Reading an antibody interface on DprA, swap by swap

A glutamate projects from a helix of the Pseudomonas DNA-processing protein DprA, amid small and hydrophobic residues with arginines nearby. This patch is our target, and the binder is an antibody Fv.

Target sequence: MKNHSPAELEARLRLHGLPELGPMRFLRLIEAFGSASSALAAPAGAWRTLGVPAEAAAARRSPAVREAAGEALRWLEGPRRHLLMWDDPGYPALLAEVADAPPLLYVEGAPETLERPQLAMVGSRRPPP

Starting binder: VH: EVQLVESGGGLVQPGGSLRLSCAASGYTFKVLFIHWVRQAPGKGLEWVARVITDTGSTSYNQKFKGRFTLSVDNSKNTAYLQMNSLRAEDTAVYYCARSNIEWWGQGTLVTVSS VL: DIQMTQSPSSLSASVGDRVTITCRSSQSITDEDDVTNFHWYQQKPGKAPKLLIYTTSNLQSGVPSRFSGSGSGTDFTLTISSLQPEDFATYFCSQFYEFHYTFGQGTKVEIK

Folding the sequences together gives this model.
């Protein structure tokens, strides 16, 4: 059972919103630096050494990426809205085995629907509209 | 919680070889970033090498290039440090460390002596 | 070929003292974003090192706020604002460039 600080949650959402940062690059950054917060604090050259494109590294502190993370946080304040992360105990185990499994899932649903497979799962860079 | 366990240390004669293992356990990983760092008795820390397990990318402290080789077995979540042409000054505790060198194993002692 | 030199090699101080350790790199390690790949570690006897501060001034999770880091270019500082008995340890600076790490020789802090 793992709780992330509000700052680390925001940092993960910022990373997730970067261009050219698919699931493996996202996980590699967090693994290499130990946290999304540490990755965002690091210089662009360190990101390029990990094989992350220059466009992603250049955007790591941009206002647009911060704004998108803020929108995701506001969306998550709504009722029946959840974020599941790859390192959370509630992340679906079978999905975790897929090679390109999304590291972050935006979920919208009622507690009584948890027994059904009908979740609005979006492995995108932002929550559903 | 992730644990790193080093093994393969021991006594070896100058010119000999050893292979050290760094096994990661705790849960399944898609990527690990593993470093080797050594510390001679009573001395400071010296970075040896690192590997990124999903790409296989390796890099070495130039001091050891040509004598030490890193490899990975992803099916076992294990990194290996092959050490050849060992010298007395290679005597040290060898640690594996993960990520930004913030999670460390317990270390394995390598002694190079006649 | 970057070398890291710490000063002092050792010091003795009392509980409550402000302690400052410096580290100098042989070359500037700041990139184009004016960000420096510079870290501080604490090592207690018989234990593996522990990361205290990453990227010059960022506290690692769980590290007490009495620790702080600063610096730029080639000169970097670790400060302990009010030394505690558990702070008896050896402290190492490090830098990394493309994930190649170099460590300073260490500073041993002894509590009087």
């Amino acid at each position: 059972m793992k709780n992330h600080s509000p700052a680390e949650l925001e940092a993960r959402l910022r990373l997730h919103g970067l261009p050219e940062l698919g699931p493996m690059r996202f996980l590699r950054l967090i693994e290499a630096f130990g946290s999304a917060s540490s990755a965002l604090a690091a210089p662009a050259g360190a990101w390029r050494t990990l094989g992350v494109p220059a466009e992603a590294a250049a955007a790591r502190r941009s206002p647009a990426v911060r704004e998108a993370a803020g929108e995701a946080l506001r969306w998550l304040e709504g009722p029946r809205r959840h974020l599941l992360m790859w390192d959370d105990p509630g992340y679906p185990a079978l999905l975790a085995e897929v090679a390109d499994a999304p590291p972050l899932l935006y979920v919208e649903g009622a507690p009584e629907t948890l027994e059904r497979p009908q979740l609005a799962m979006v492995g995108s860079r932002r929550p559903p509209p | 919680e992730v644990q790193l366990v080093e093994s393969g240390g021991g006594l070896v004669q100058p010119g000999g070889s050893l292979r050290l293992s760094c096994a990661a356990s705790g849960y399944t990983f898609k990527v690990l970033f593993i470093h080797w760092v050594r510390q001679a008795p009573g001395k400071g820390l010296e970075w040896v090498a690192r590997v990124i397990t999903d790409t296989g990318s390796t890099s070495y402290n130039q001091k050891f290039k040509g004598r030490f080789t890193l490899s990975v077995d992803n099916s076992k979540n294990t990194a290996y440090l092959q050490m050849n042409s060992l010298r007395a000054e290679d005597t040290a505790v060898y640690y594996c460390a993960r990520s930004n060198i913030e999670w460390w194993g317990q270390g394995t002692l390598v002694t190079v002596s006649s | 070929d970057i070398q890291m030199t710490q000063s002092p090699s050792s010091l003795s101080a009392s509980v409550g003292d402000r302690v400052t350790i410096t580290c100098r790199s042989s070359q500037s390690i700041t990139d184009e974003d004016d960000v420096t790949n510079f870290h501080w570690y604490q090592q207690k006897p018989g234990k593996a090192p522990k990361l205290l501060i990453y990227t010059t001034s960022n506290l690692q999770s769980g590290v007490p706020s009495r620790f702080s880091g600063s610096g730029s270019g080639t000169d970097f500082t670790l400060t302990i604002s009010s030394l505690q008995p558990e702070d008896f340890a050896t402290y190492f600076c490090s830098q990394f460039y493309e994930f190649h790490y170099t460590f300073g020789q260490g500073t041993k802090v002894e509590i009087k």

Every structure and outcome here is computed, and none has been checked by experiment. H: and L: mark the binder's heavy and light chains, numbered sequentially along each, while unprefixed residues, such as that glutamate, E31, belong to the target. Each trial alters the baseline, the best design so far.

L:D31, in CDR-L1, rests against P43 and hydrogen-bonds to the backbone of A44. What does L:D31Y do? It is far inferior by the score. The tyrosine lies along A41, A42 and P43, but the hydrogen bond goes, the binder shifts, and H:S99 loses its bond to E31. A small hydrogen-bond acceptor probably suits this backbone better than a bulky ring.

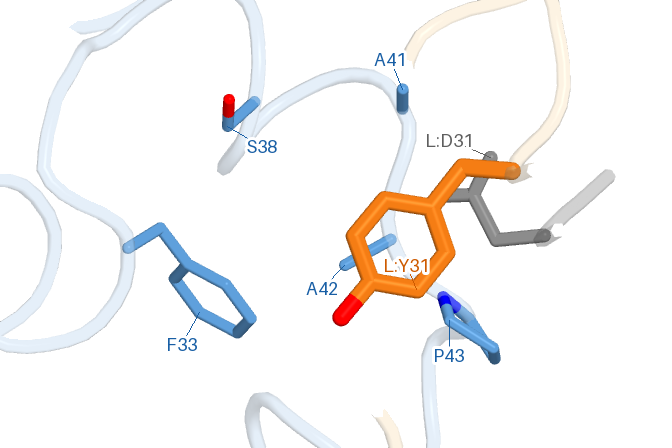
L:D31Y near A41, A42 and P43, with the old binder overlaid on the new pose, the old side chain gray, the new one orange and target residues blue. Each close-up shows one of several predicted models, with close polar atoms joined by dashes; only those that persist from model to model count as bonds in the text.

H:L32, in CDR-H1, only grazes E31. How does H:L32S fare? The swap is predicted to be severely damaging, and no reliable pose emerges. So faint a contact cannot explain this, though the leucine may support its own loop.

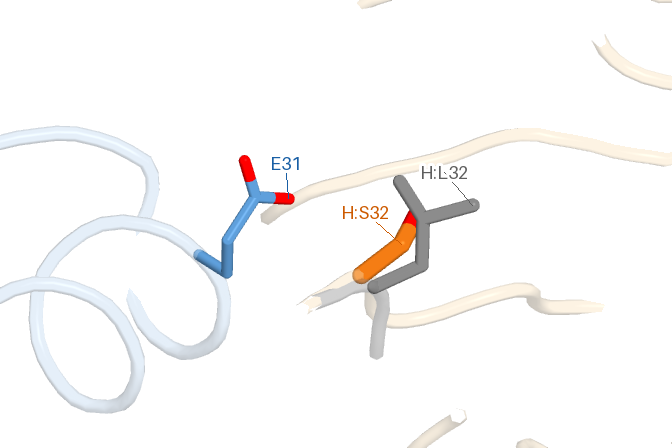
H:L32S beside E31.

In CDR-H3, H:R98 forms a salt bridge with E31 and H:S99 hydrogen-bonds to its backbone. What if H:R98F and H:S99W make both aromatic? The pair is computed to be highly unfavorable, leaving the binder's placement uncertain. Large rings plausibly serve a charged glutamate poorly, but either swap could be responsible.

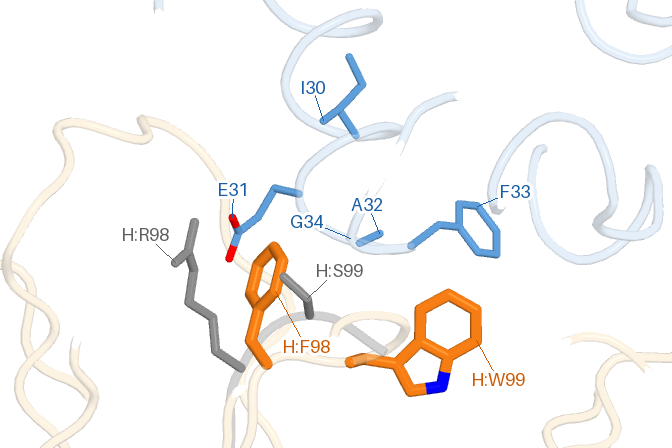
H:R98F and H:S99W overlaid on the earlier pose, near E31, A32 and F33.

H:K30, in CDR-H1, lies against M24 and L27 and hydrogen-bonds to the backbone of A96 and V98. Can leucine do that job, in H:K30L? By the score, the variant is greatly inferior. The pose moves and the leucine merely brushes M24. Lysine seems to offer two things here, a carbon chain for packing and an amino tip for backbone carbonyls.

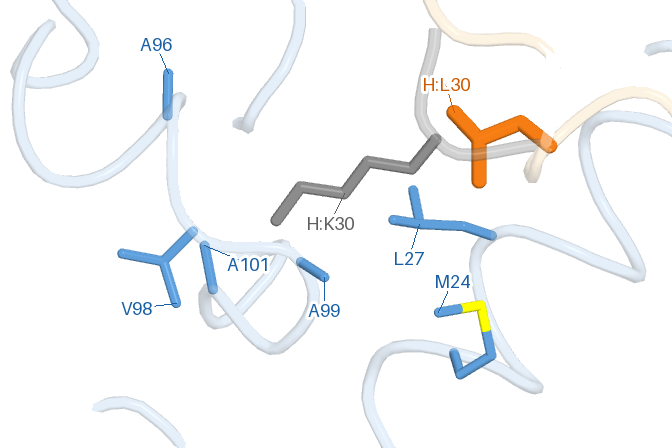
H:K30L among M24, L27, A96 and V98.

L:F99, in CDR-L3, nestles among A32, F33, A46, T49 and L50. What comes of L:F99W together with H:L32R, at the leucine that grazes E31? Heavy damage is predicted, and no dependable pose results. Tryptophan may overfill the hydrophobic hollow, or arginine may unsettle CDR-H1.

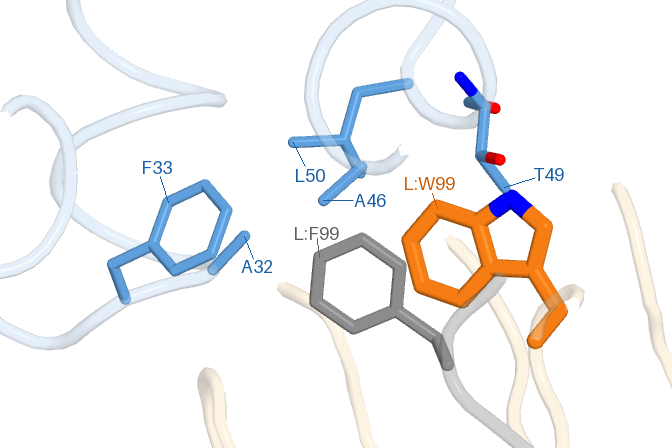
L:F99W overlaid on the earlier pose, among A32, F33, A46, T49 and L50.

L:D33, in CDR-L1, makes a salt bridge with R60. How does its neutral counterpart, L:D33N, compare? It is computed to be strongly unfavorable. Asparagine keeps the shape and drops the charge, but with no trustworthy pose we cannot tell whether the salt bridge is the cause.

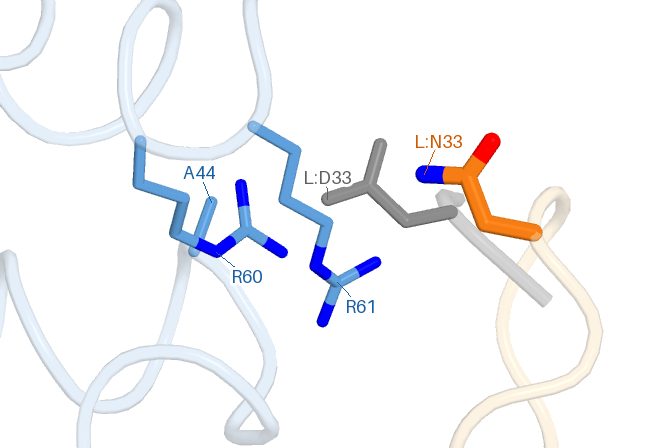
L:D33N overlaid on the earlier pose, near R60 and R61.

Return to H:S99, bonded to the E31 backbone, and L:F99 in its hollow. What happens with H:S99E and L:F99W? The combination is far inferior by the score and yields no settled pose. The new glutamate may repel E31. Tryptophan is suspect again, although it has not been tested alone.

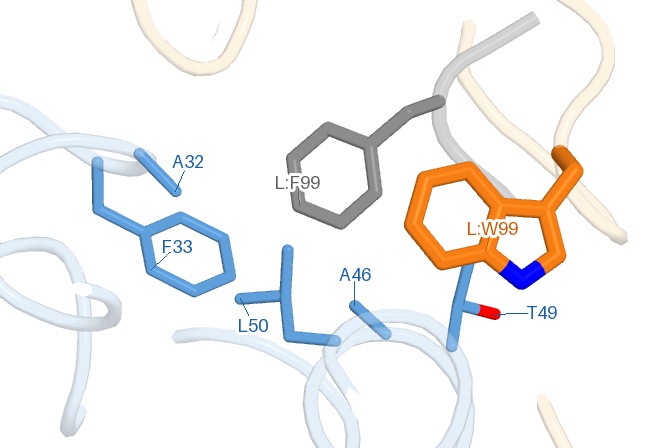
L:F99W on the earlier pose, with A32, F33, T49 and L50.

H:I52, in CDR-H2, leans on R28. What is the effect of shrinking it with H:I52S? The change is predicted to be very damaging, and the binder cannot be placed with confidence. Serine may lack the bulk to meet the arginine's carbon chain or to brace the loop.

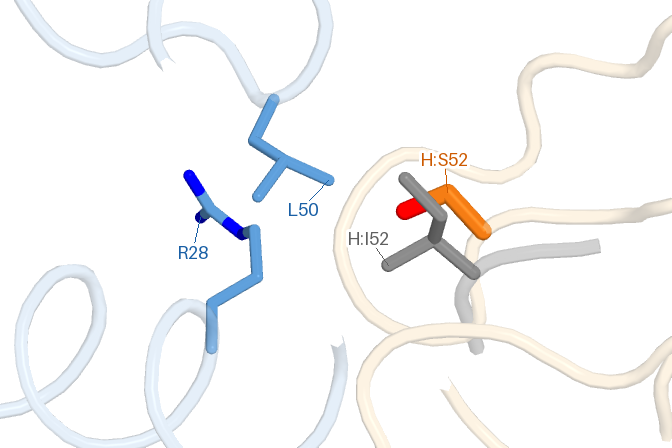
H:I52S overlaid on the earlier pose, near R28 and L50.

L:N37, in CDR-L1, touches P43. Would a hydrophobic side chain, from L:N37V, suit that proline? It is computed to be very unfavorable, with no clear pose. Valine is short, branches close to the backbone and has no polar tip, any of which might fit this spot poorly.

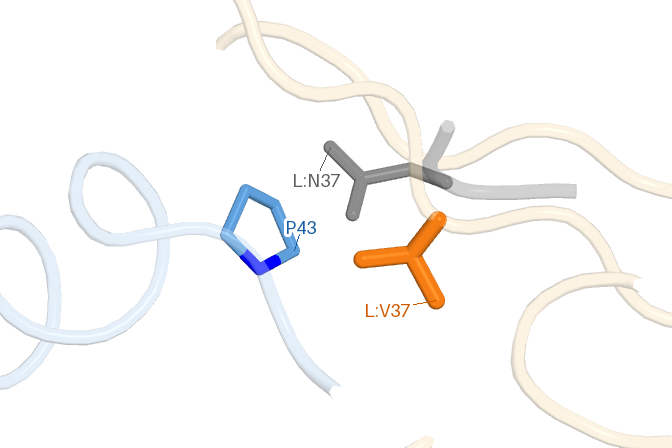
L:N37V overlaid on the earlier pose, beside P43.

H:K30 reaches past M24 and L27 to the target's backbone. What about H:K30M, which keeps a long, flexible chain? Severe damage is predicted, and the pose is unresolved. Like leucine, methionine cannot donate side-chain hydrogen bonds, which again points to lysine's charged tip.

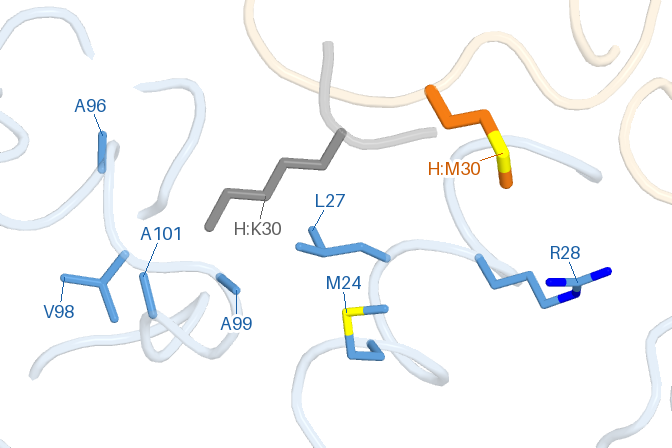
H:K30M with M24, L27, A96 and V98.

Next to that lysine, H:V31 contacts L27, R28 and E31. How do the conservative swaps H:K30R and H:V31T do together? They are much inferior by the score and give no convincing pose. Arginine's broad head may not fit where lysine does, or threonine may weaken the hydrophobic packing.

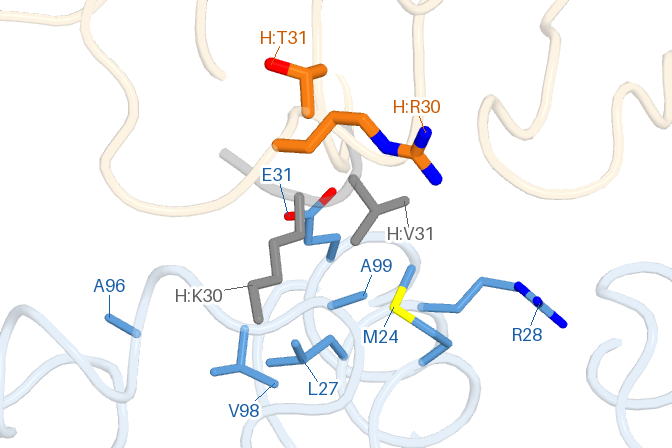
H:K30R and H:V31T near M24, L27, R28 and E31.

Both H:I52 and H:D54 meet R28, the aspartate forming a salt bridge and also touching M24. What follows from H:I52L with H:D54N? This is computed to be deeply unfavorable, and no firm pose is found. The lost charge is a plausible cause, but so is the altered branching at H:52.

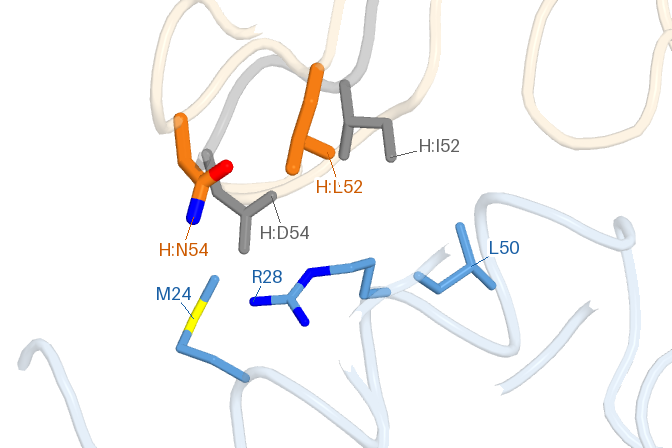
H:I52L and H:D54N overlaid on the earlier pose, near M24 and R28.

H:R98 pairs with E31, while the framework residue L:Y54 sits against S38. What if both turn acidic, through H:R98D and L:Y54D? The pair is predicted to be highly damaging, with the placement left in doubt. Aspartate at H:98 would face a like charge, and losing the tyrosine's surface may add to the harm.

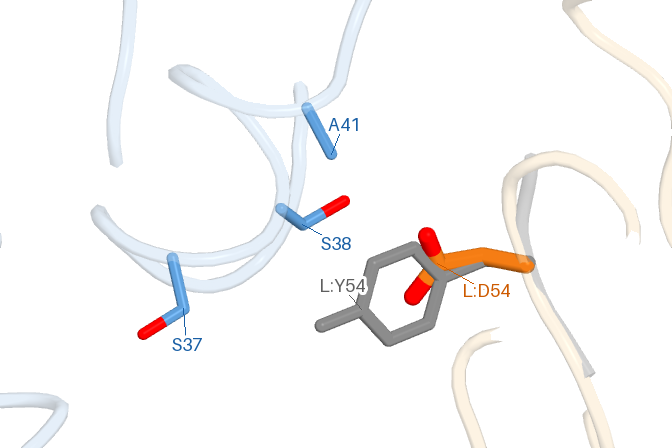
L:Y54D overlaid on the earlier pose, near S37, S38 and A41.

L:Y97, in CDR-L3, has no lasting contact with the target. Does L:Y97L make a difference? It is superior by the score and becomes the baseline. The leucine also stays clear of the target, and some contacts fade, including L:N37 with P43 and H:N100 with F33. The contacts do not explain the gain, which may arise within the antibody.

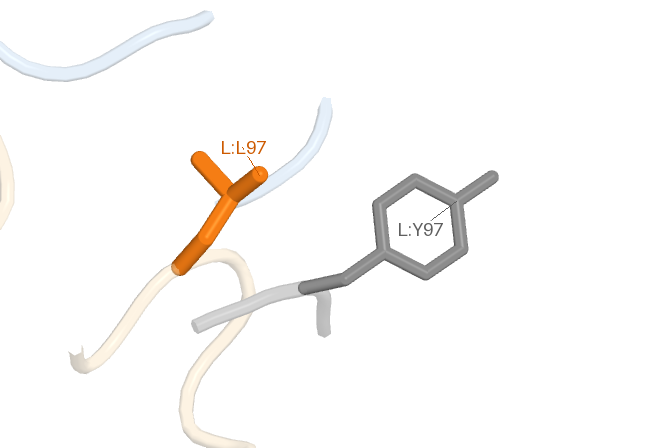
L:Y97L, with no target residue close enough to draw.

In this baseline H:E102, in CDR-H3, skims F33 and G34, and L:N37 has no persistent partner. What do H:E102N and L:N37Y bring? Together they are predicted to be advantageous, and both join L:Y97L in the baseline. H:N102 hydrogen-bonds to the F33 backbone, while L:Y37 covers P43 and A46 and bonds to the A46 backbone. H:N100 regains F33, though H:I52 leaves R28. Both new side chains can donate hydrogen bonds to backbone carbonyls, and the tyrosine adds reach, which likely helps, but their shares cannot be separated.

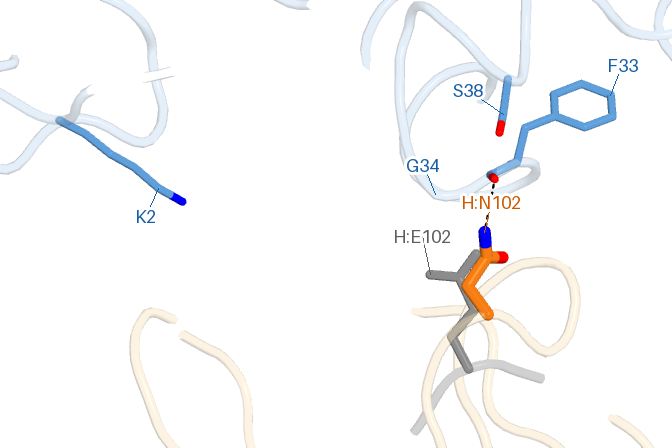
H:E102N near F33, G34 and S38.

L:D33 still pairs with R60, and its neighbor L:D34 holds no stable contact. What do L:D33G and L:D34G do to this loop? They are predicted to be tolerated, about level with the baseline, which stays unchanged. The salt bridge disappears and L:G33 just skirts A41 and P43, while H:I52 returns to R28 and H:N100 loses its contacts. The bridge thus looks dispensable in this setting, so charge alone may not explain the L:D33N result.

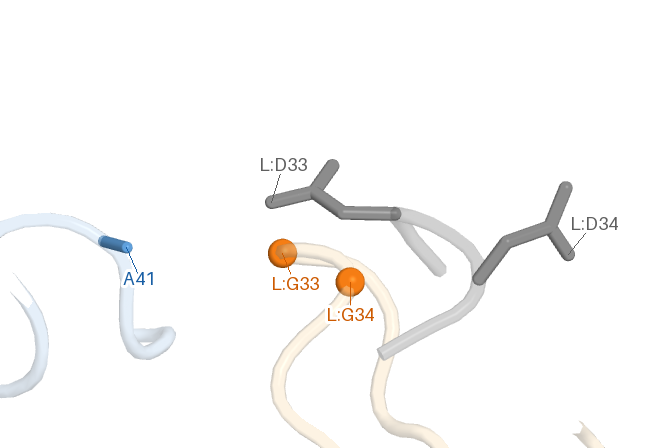
L:D33G and L:D34G near A41, with the old binder overlaid on the new pose.

The best design carries L:Y97L, H:E102N and L:N37Y. It is far superior to the start by the score, and its interface is predicted with confidence.

Final binder: VH: EVQLVESGGGLVQPGGSLRLSCAASGYTFKVLFIHWVRQAPGKGLEWVARVITDTGSTSYNQKFKGRFTLSVDNSKNTAYLQMNSLRAEDTAVYYCARSNINWWGQGTLVTVSS VL: DIQMTQSPSSLSASVGDRVTITCRSSQSITDEDDVTYFHWYQQKPGKAPKLLIYTTSNLQSGVPSRFSGSGSGTDFTLTISSLQPEDFATYFCSQFLEFHYTFGQGTKVEIK

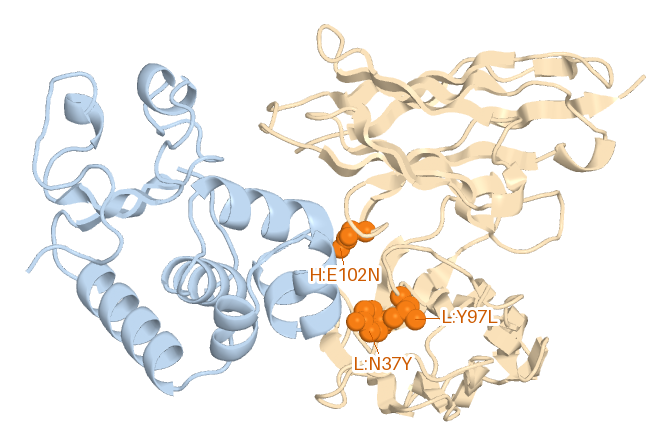
The final complex, with the target pale blue, the binder pale orange and the changed side chains as orange spheres.

What does this target want? The predictions favor a polar center around E31, with arginine at H:98 for the charge, a small serine at H:99, and asparagines at H:100 and H:102 for the A32 and F33 backbone. On one side they favor lysine at H:30, crossing M24 and L27 to reach the backbone near V98, and aspartate at H:54 facing R28. On the other they favor phenylalanine at L:99 against F33 and L50, with aspartate at L:31 and tyrosine at L:37 bonding to the backbone beyond P43. Leucine is preferred to tyrosine at L:97, away from the target.

The predictions argue against hydrophobic replacements for H:K30, serine at H:32 or H:52, tyrosine at L:31, asparagine at L:33 and valine at L:37. Acids or large rings facing E31 and tryptophan at L:99 also look risky, though that evidence comes only from paired swaps.